Antibody variants against a RelE/ParE family toxin

A tryptophan on a strand marks this otherwise largely helical site, where hydrophobic side chains lie among charged and polar ones. The target is a type II toxin-antitoxin system RelE/ParE family toxin from Cytophagales, and the binder is an antibody Fv.

Target sequence: MDSGTEIIWRDEAKEDFRDALQYLSRSSLRYTEQWVDELNRKLTLLATFPEMGRIVPEKNTSFFREILVGKYRVLYIYLQKTITIVAIRHSASDVDRIQ

Starting design: VH: EVQLVESGAEVKKPGSSVKVSCKASGDNAKLLSISWVRQAPGQGLEWMGGITAILEYTNYAQKFQGRVTITADESTSTAYMELSSLRSEDTAVYYCARNRPTNGYIVFSFGDLLVWGQGTTVTVSS VL: QSALTQPASVSGSLGQSVTISCTGSSSDMGDDNSVSWYQQHPGKAPNLMIYDNKRPSGVSNRFSGSKSGNTASLTISGLQAEDEADYYCSSSGFLEPVVFGGGTKLTVL

Computed backbone of the complex, before any changes:
């Protein structure tokens, strides 16, 4: 069943996810599962509403958007019916170094 | 609708390695989360490990930690299991299996194995 | 030694009911763990019969699962000849390894 919008992940974002997972699971496995569940729910919404994320003001382009999952910012771009997850950052991190 | 097709039977010498492939085909031929389960002749089922294909997150049974490597290639919808330092007691049928579909893009449950490959017989003999 | 303990064999007569038990530790059988049951006929891959007390599509309602404390149970009612097989329980959870029981051979008399 095609929805028309594909979600793909940059390698750096996969590493960010694995790092977040490891960090969160040291404190609470149950919270980590809830965080993953929330991420999955928001990715489902994002596939339906690709522009739901707010534009990232630290970037000089209108391509970068973000959604929030717990205390993490999930940064993405939306072009040509494709959502590309580019980074996952804790809320206080410096997003300006994202290329 | 989805099928898992494994590579053919292997005969190996002790001390060598084997790499079994598992290709998803058919409608919605996504890997999602792939587990590897083996069964020695006359014995029960034994989970070896699994991978979440999109994010390449792996988990291994303690017994196989250090000897098993599980990988996935989403572009070809194929998962692989490599078992090294083979011994005669590694003689078994090796199954790949995929969890049932969920509502999420990320799957960290390696159980609820709905779709199974046909099994790959690996014989380790000197 | 299997982390989940099942009886080695059970038997029942055609048309009757049988229950197969699966017992493990609190870490394997807790509220956060899903217990599944698989049926395996000789020479064939396992077939998922129960996951977290639910039936996959296409599985007869003669099969039901339950879990209480550290024990899960598979109940098969209205036994038929084709129910003669090996049955395995398993437990799984978020970020946890999957563990299988040792298996139970069901004989239909």
């Amino acid at each position: 069943m095609d929805s028309g919008t594909e979600i793909i992940w940059r390698d750096e974002a996969k590493e960010d996810f694995r790092d977040a997972l490891q960090y969160l699971s040291r404190s609470s496995l149950r919270y980590t599962e809830q965080w993953v569940d929330e991420l999955n729910r928001k990715l489902t919404l994002l596939a339906t509403f690709p522009e739901m994320g707010r534009i990232v003001p630290e970037k000089n382009t209108s391509f970068f958007r973000e959604i929030l999952v717990g205390k993490y910012r999930v940064l993405y771009i939306y072009l040509q019916k494709t959502i590309t997850i580019v980074a996952i950052r804790h809320s206080a991190s410096d997003v300006d170094r994202i290329q | 609708e989805v099928q898992l097709v494994e590579s053919g039977a292997e005969v190996k010498k002790p001390g060598s390695s084997v790499k079994v492939s598992c290709k998803a085909s058919g409608d919605n031929a996504k890997l999602l989360s792939i587990s590897w389960v083996r069964q020695a002749p006359g014995q029960g089922l034994e989970w070896m490990g699994g991978i979440t294909a999109i994010l390449e997150y792996t988990n291994y049974a303690q017994k196989f930690q250090g000897r098993v490597t599980i990988t996935a290639d989403e572009s070809t919808s194929t998962a692989y299991m490599e078992l090294s330092s083979l011994r005669s007691e590694d003689t078994a049928v090796y199954y790949c299996a995929r969890n049932r579909p969920t509502n999420g893009y990320i799957v960290f449950s390696f159980g609820d194995l709905l779709v199974w490959g046909q099994g790959t017989t690996v014989t380790v003999s000197s | 030694q299997s982390a989940l303990t099942q009886p080695a064999s059970v038997s029942g007569s055609l048309g009757q009911s049988v229950t197969i038990s699966c017992t493990g530790s609190s870490s394997d059988m807790g509220d956060d763990n899903s217990v599944s049951w698989y049926q395996q006929h000789p020479g064939k891959a396992p077939n998922l019969m129960i996951y977290d007390n639910k039936r996959p599509s296409g599985v007869s309602n003669r099969f039901s699962g339950s879990k209480s404390g550290n024990t899960a149970s598979l109940t098969i009612s209205g036994l038929q000849a084709e129910d003669e097989a090996d049955y395995y329980c398993s437990s799984s959870g978020f970020l946890e390894p999957v563990v299988f029981g040792g298996g139970t051979k069901l004989t239909v008399l």

All structures and binding outcomes here are computed predictions, not measurements. Heavy- and light-chain residues carry the prefixes H: and L:, and target residues have none. Numbering is sequential along each chain.

At the start, H:L55 in CDR-H2 and H:I106 in CDR-H3 both rest on W9 and F17, and the CDR-H3 backbone hydrogen-bonds to N40. CDR-L3 covers the helical surface from L21 to V36.

Mutant 1. F to L at position H:108, in CDR-H3, outperforms the starting design in silico by a wide margin. Leucine meets F17, L21 and V36 just as phenylalanine did, and elsewhere H:E56 comes near the like-charged D11, so the contacts do not explain the gain. Perhaps a smaller, nonaromatic side chain fits this patch more easily. This becomes the working design.

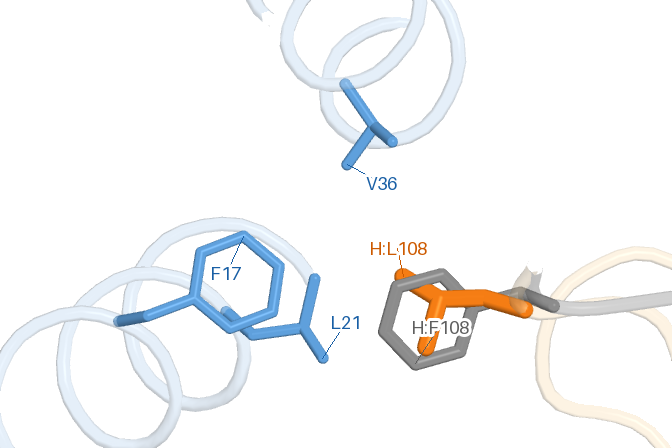
F to L at position H:108 beside F17, L21 and V36, with the old side chain gray, the new one orange and target residues blue. Each close-up shows one of several predicted models, with close polar atoms joined by dashes; the text goes by what most predictions agree on, which may be fewer bonds.

Mutant 2. D to S at position L:32, in CDR-L1, performs about as well as the working design. The aspartate formed a salt bridge with R30, while serine finds no lasting partner. The bridge seems to contribute little, as is common when water competes for the charges. The aspartate stays.

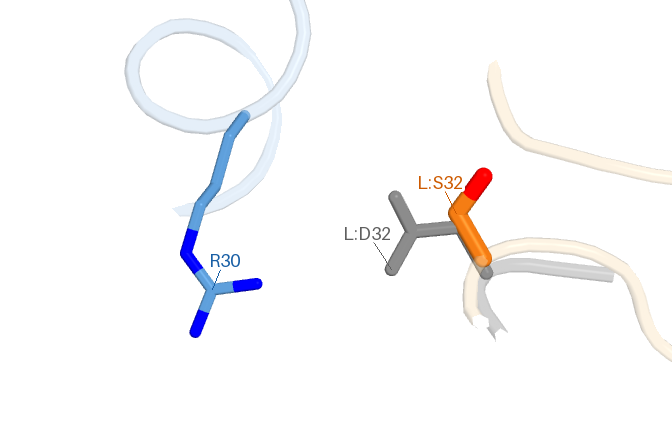
D to S at position L:32, with target R30.

Mutant 3. With Y to M at position H:57, in CDR-H2, the mutant underperforms the working design in silico. Tyrosine lay against R18 and L21, and methionine keeps both and also reaches F17. H:E56 moves away from D11 as well. Nothing there looks harmful, but a flexible chain may be a poor substitute for a flat, rigid ring.

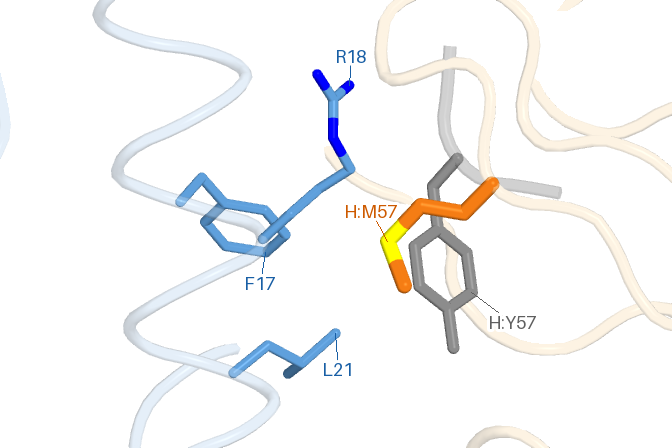
Y to M at position H:57, with target F17, R18 and L21.

Mutant 4. I to V at position H:106, in CDR-H3, underperforms heavily in silico. Isoleucine touched W9, F17, V36 and L39, whereas valine reaches only F17, although the backbone hydrogen bond to N40 survives. Removing a single carbon probably leaves a gap in the hydrophobic center of the interface.

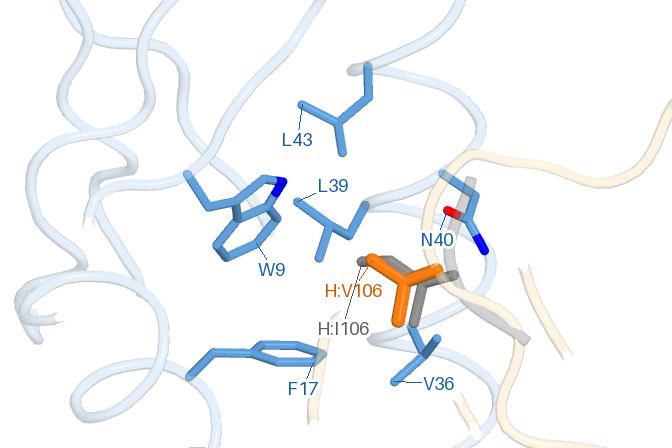
I to V at position H:106, with target W9, F17, V36, L39 and N40.

Mutant 5. L to N at position H:55, in CDR-H2, greatly underperforms the working design in silico. Asparagine keeps the backbone hydrogen bond to R18 and leans on that residue, but gives up leucine's packing against W9, K14 and F17. Next door, H:E56 loses its salt bridge to K14. A polar amide is likely a poor cover for these aromatic rings.

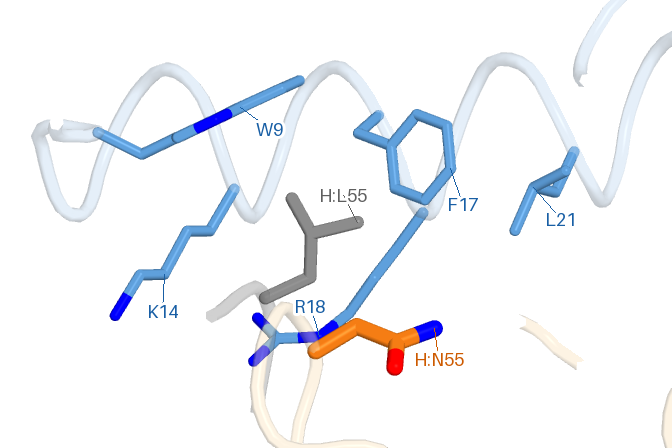
L to N at position H:55, with target W9, K14, F17 and R18.

Mutant 6. G to K at position H:104, in CDR-H3, outperforms the working design in silico. Glycine only grazed N40, while lysine lies against it and forms a salt bridge with D37. The benefit could come from the charge, the packing or a less flexible loop, and this mutant alone cannot separate them. The mutation is carried forward.

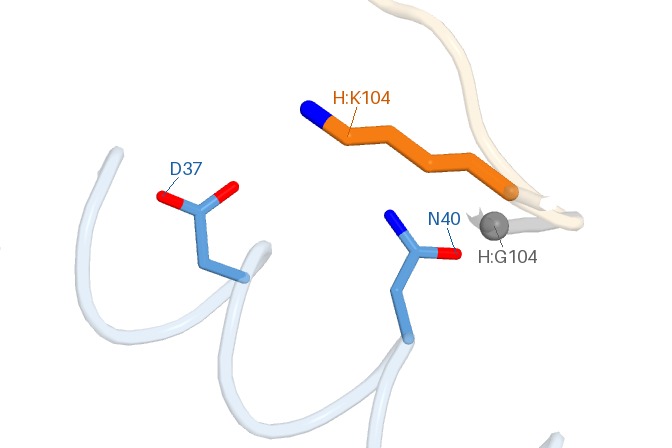
G to K at position H:104, with target D37 and N40.

Mutant 7. Changing I to L at position H:106 gives a mutant that underperforms the updated working design in silico. Leucine retains W9, F17, L39 and the backbone bond to N40, and adds L43, while H:L55 loses touch with K14. Since these side chains are isomers, shape appears to matter here as well as size.

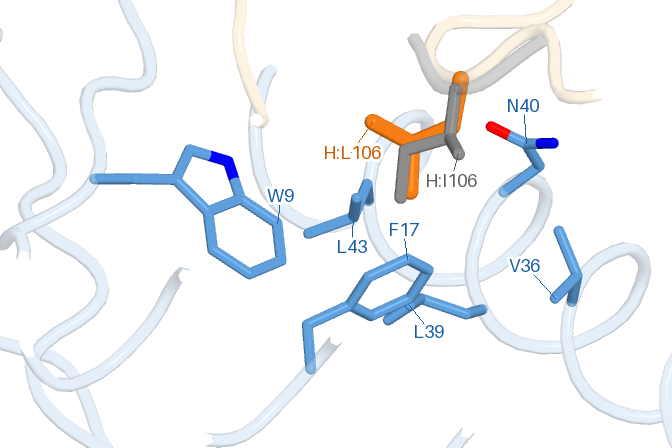
I to L at position H:106, with target W9, F17, L39 and L43.

Mutant 8. L to Y at position L:95, in CDR-L3, underperforms in silico. Leucine sat on L29, and tyrosine sits on L21 instead. CDR-H3 changes too: H:K104 lets go of D37 and N40, H:N103 takes them up, and H:I106 reaches V36. The bulkier ring may disturb how the neighboring loop is seated.

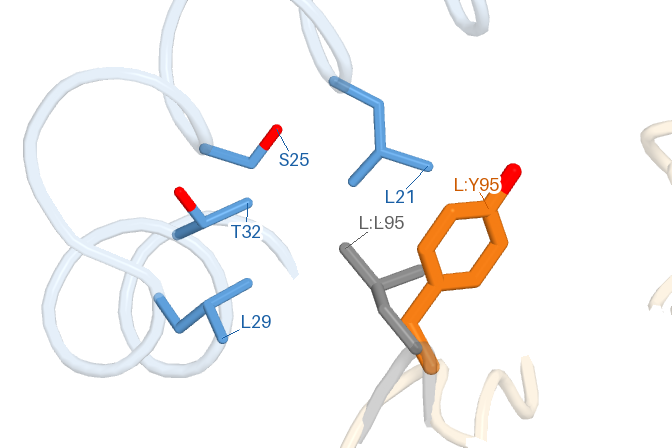
L to Y at position L:95, with target L21, S25, L29 and T32.

Mutant 9. With L to H at position H:55, the design underperforms in silico by a large margin. Histidine still touches W9 and F17 and keeps the backbone bond to R18, but leaves K14. Nearby, H:Y57 comes off R18 and L21, and gains such as a backbone hydrogen bond from H:I54 to K14 do not compensate. As with asparagine, polarity seems unwelcome here, and the ring may also crowd the loop.

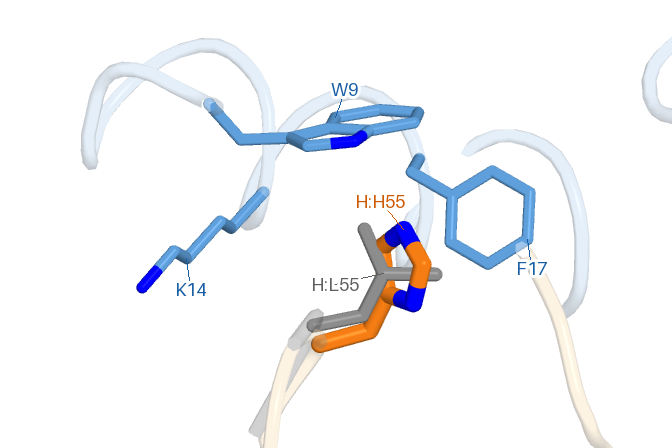
L to H at position H:55, with target W9, K14 and F17.

Mutant 10. L to V at position H:55 outperforms the working design in silico. Valine preserves the packing on W9 and F17 and the backbone bond to R18. It gives up K14, which H:E56 now lies against, and H:Y57 loses R18. A compact, nonpolar side chain plausibly covers the aromatics while letting the loop settle better. Valine joins the working design.

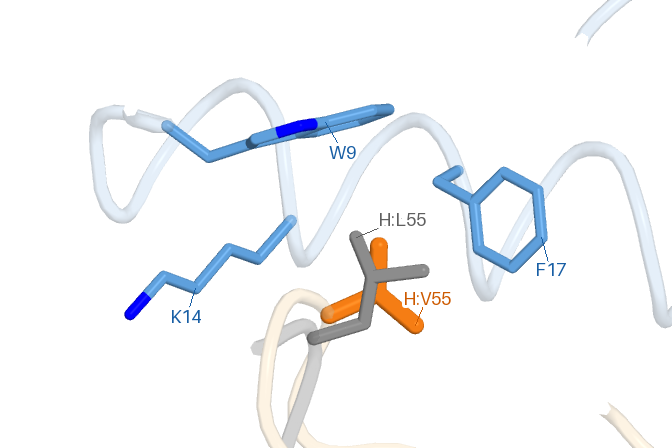
L to V at position H:55, with target W9, K14 and F17.

Mutant 11. K to D at position H:104 leaves computed performance essentially unchanged. Aspartate still rests on N40, but the salt bridge to D37 is gone. That a charge reversal is tolerated suggests the bridge is not the main source of lysine's advantage over glycine. Lysine is retained.

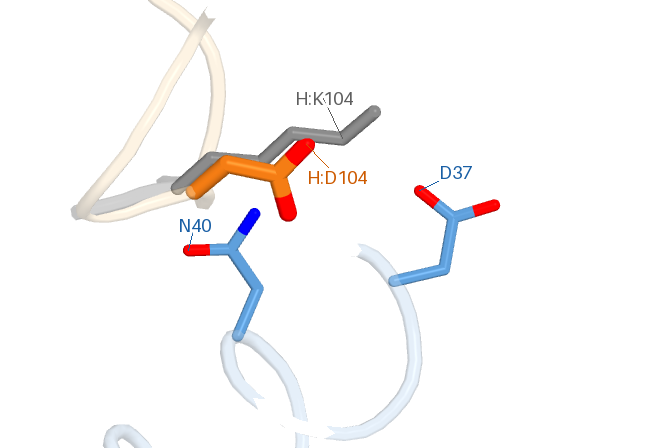
K to D at position H:104, with target D37 and N40.

Mutant 12. F to Y at position L:94, in CDR-L3, comes out level with the working design in silico. Both rings cover L29, T32 and E33. Tyrosine loses V36, which H:I106 picks up. The hydroxyl seems to be accommodated without adding anything, and phenylalanine stays.

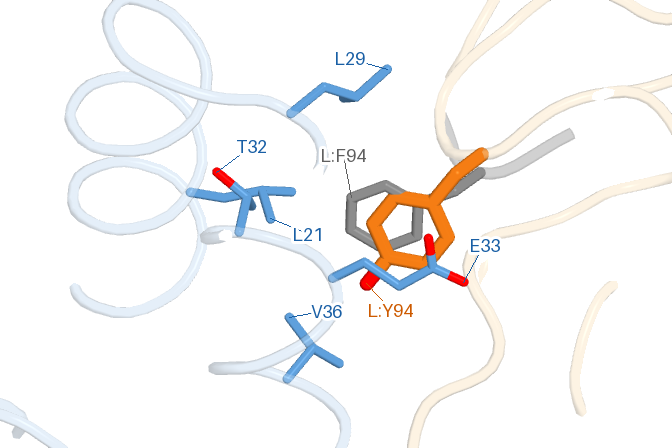
F to Y at position L:94, with target L29, T32, E33 and V36.

Mutant 13. Y to Q at position H:105, in CDR-H3, makes no clear difference in silico. Tyrosine spanned I7, L43 and T44, while glutamine keeps only L43 and the backbone hydrogen bond to N40. The main chain may therefore matter more here than the ring. The mutation is not kept.

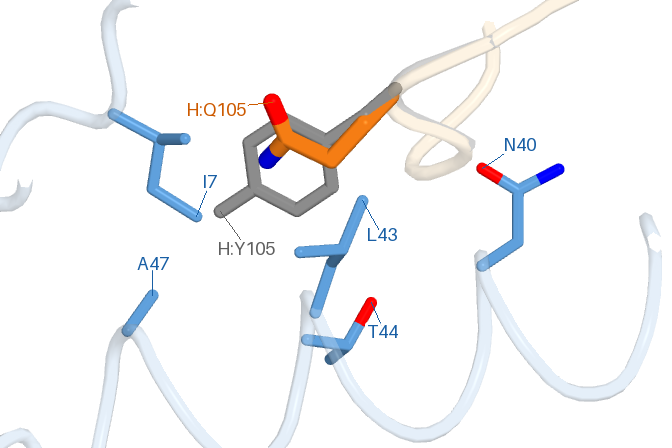
Y to Q at position H:105, with target I7, N40, L43 and T44.

Mutant 14. After K to F at position H:104, the mutant roughly matches the working design in silico. Phenylalanine cannot form the salt bridge to D37 but does lie against N40, which again suggests that the positive charge is dispensable.

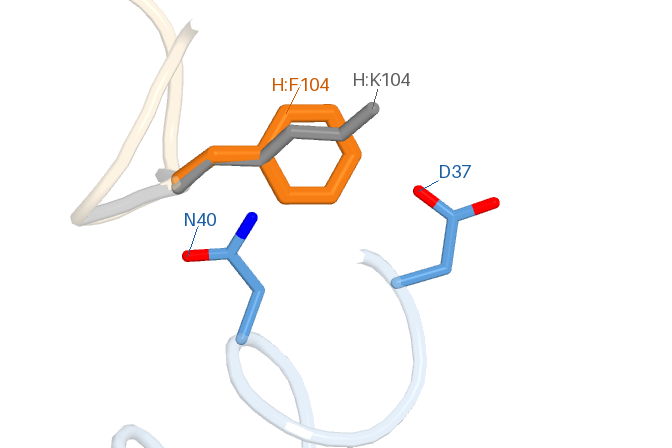
K to F at position H:104, with target D37 and N40.

Mutant 15. K to Y at position H:104 performs on a par with the working design, so lysine remains. Tyrosine trades the salt bridge for a hydrogen bond to D37 and rests on both D37 and N40. With lysine, aspartate, phenylalanine and tyrosine all comparable, the likely benefit is having a side chain against N40, or a backbone less mobile than glycine's.

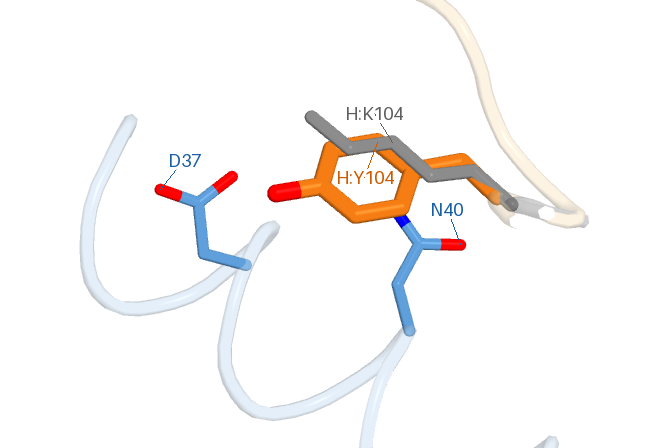
K to Y at position H:104, with target D37 and N40.

Mutant 16. Y to L at position H:57 underperforms the working design in silico. Leucine keeps L21 and adds R18, to which H:E56 gains a backbone hydrogen bond. Meanwhile H:K104 loses D37 and N40, and H:N103 moves onto N40. These shifts give no clear explanation, but with methionine also falling short, the position appears to prefer tyrosine's ring or its hydroxyl.

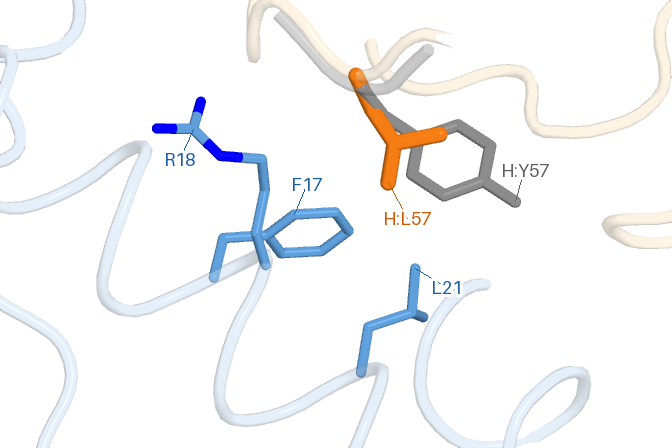
Y to L at position H:57, with target F17, R18 and L21.

Mutant 17. L to M at position H:108 is about even with the working design in silico. Leucine touched F17, L21 and V36, and methionine touches only F17. This fits the idea that the earlier gain here came more from removing the phenyl ring than from leucine's particular contacts. Leucine stays.

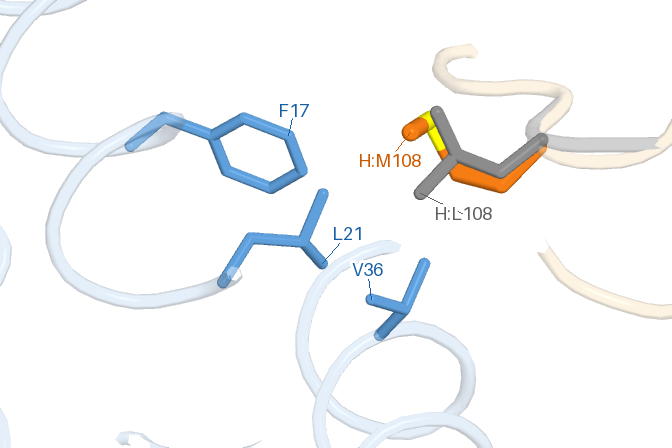
L to M at position H:108, with target F17, L21 and V36.

The best design overall is mutant 10, which combines F to L at position H:108, G to K at position H:104 and L to V at position H:55. It far outperforms the starting design in silico, and its interface is predicted with confidence.

Final design: VH: EVQLVESGAEVKKPGSSVKVSCKASGDNAKLLSISWVRQAPGQGLEWMGGITAIVEYTNYAQKFQGRVTITADESTSTAYMELSSLRSEDTAVYYCARNRPTNKYIVLSFGDLLVWGQGTTVTVSS VL: QSALTQPASVSGSLGQSVTISCTGSSSDMGDDNSVSWYQQHPGKAPNLMIYDNKRPSGVSNRFSGSKSGNTASLTISGLQAEDEADYYCSSSGFLEPVVFGGGTKLTVL

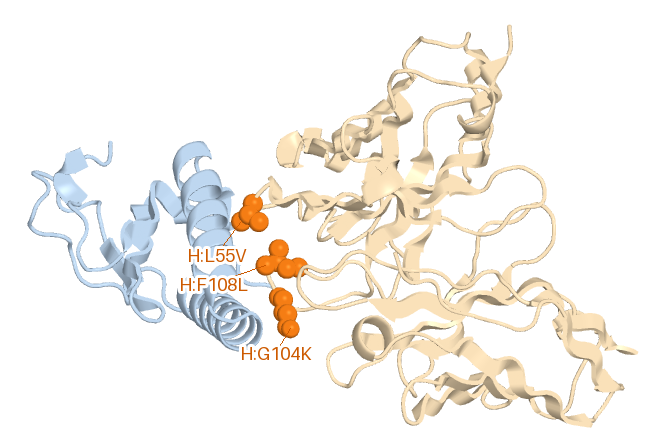
The final complex, with the target pale blue, the binder pale orange and the side chains that differ from the start as orange spheres.

The predictions favor a binder that fits closely over W9, F17 and their hydrophobic neighbors with aliphatic side chains: valine at H:55, isoleucine at H:106, and leucine or methionine at H:108. Backbone hydrogen bonds to R18 and N40 accompany this core. Around L21 and L29, they favor tyrosine at H:57 and leucine at L:95, with either phenylalanine or tyrosine at L:94. H:104 does better with a side chain than as glycine, though its chemistry matters little among those tried. The ring at H:105 and the salt bridges to R30 and D37 each appear dispensable.

For predicted binding, the things to avoid are polar residues at H:55, a shorter or differently branched side chain at H:106, phenylalanine at H:108, tyrosine at L:95 and aliphatic replacements at H:57. On this surface, the fit of a side chain appears to count for more than how many residues it touches.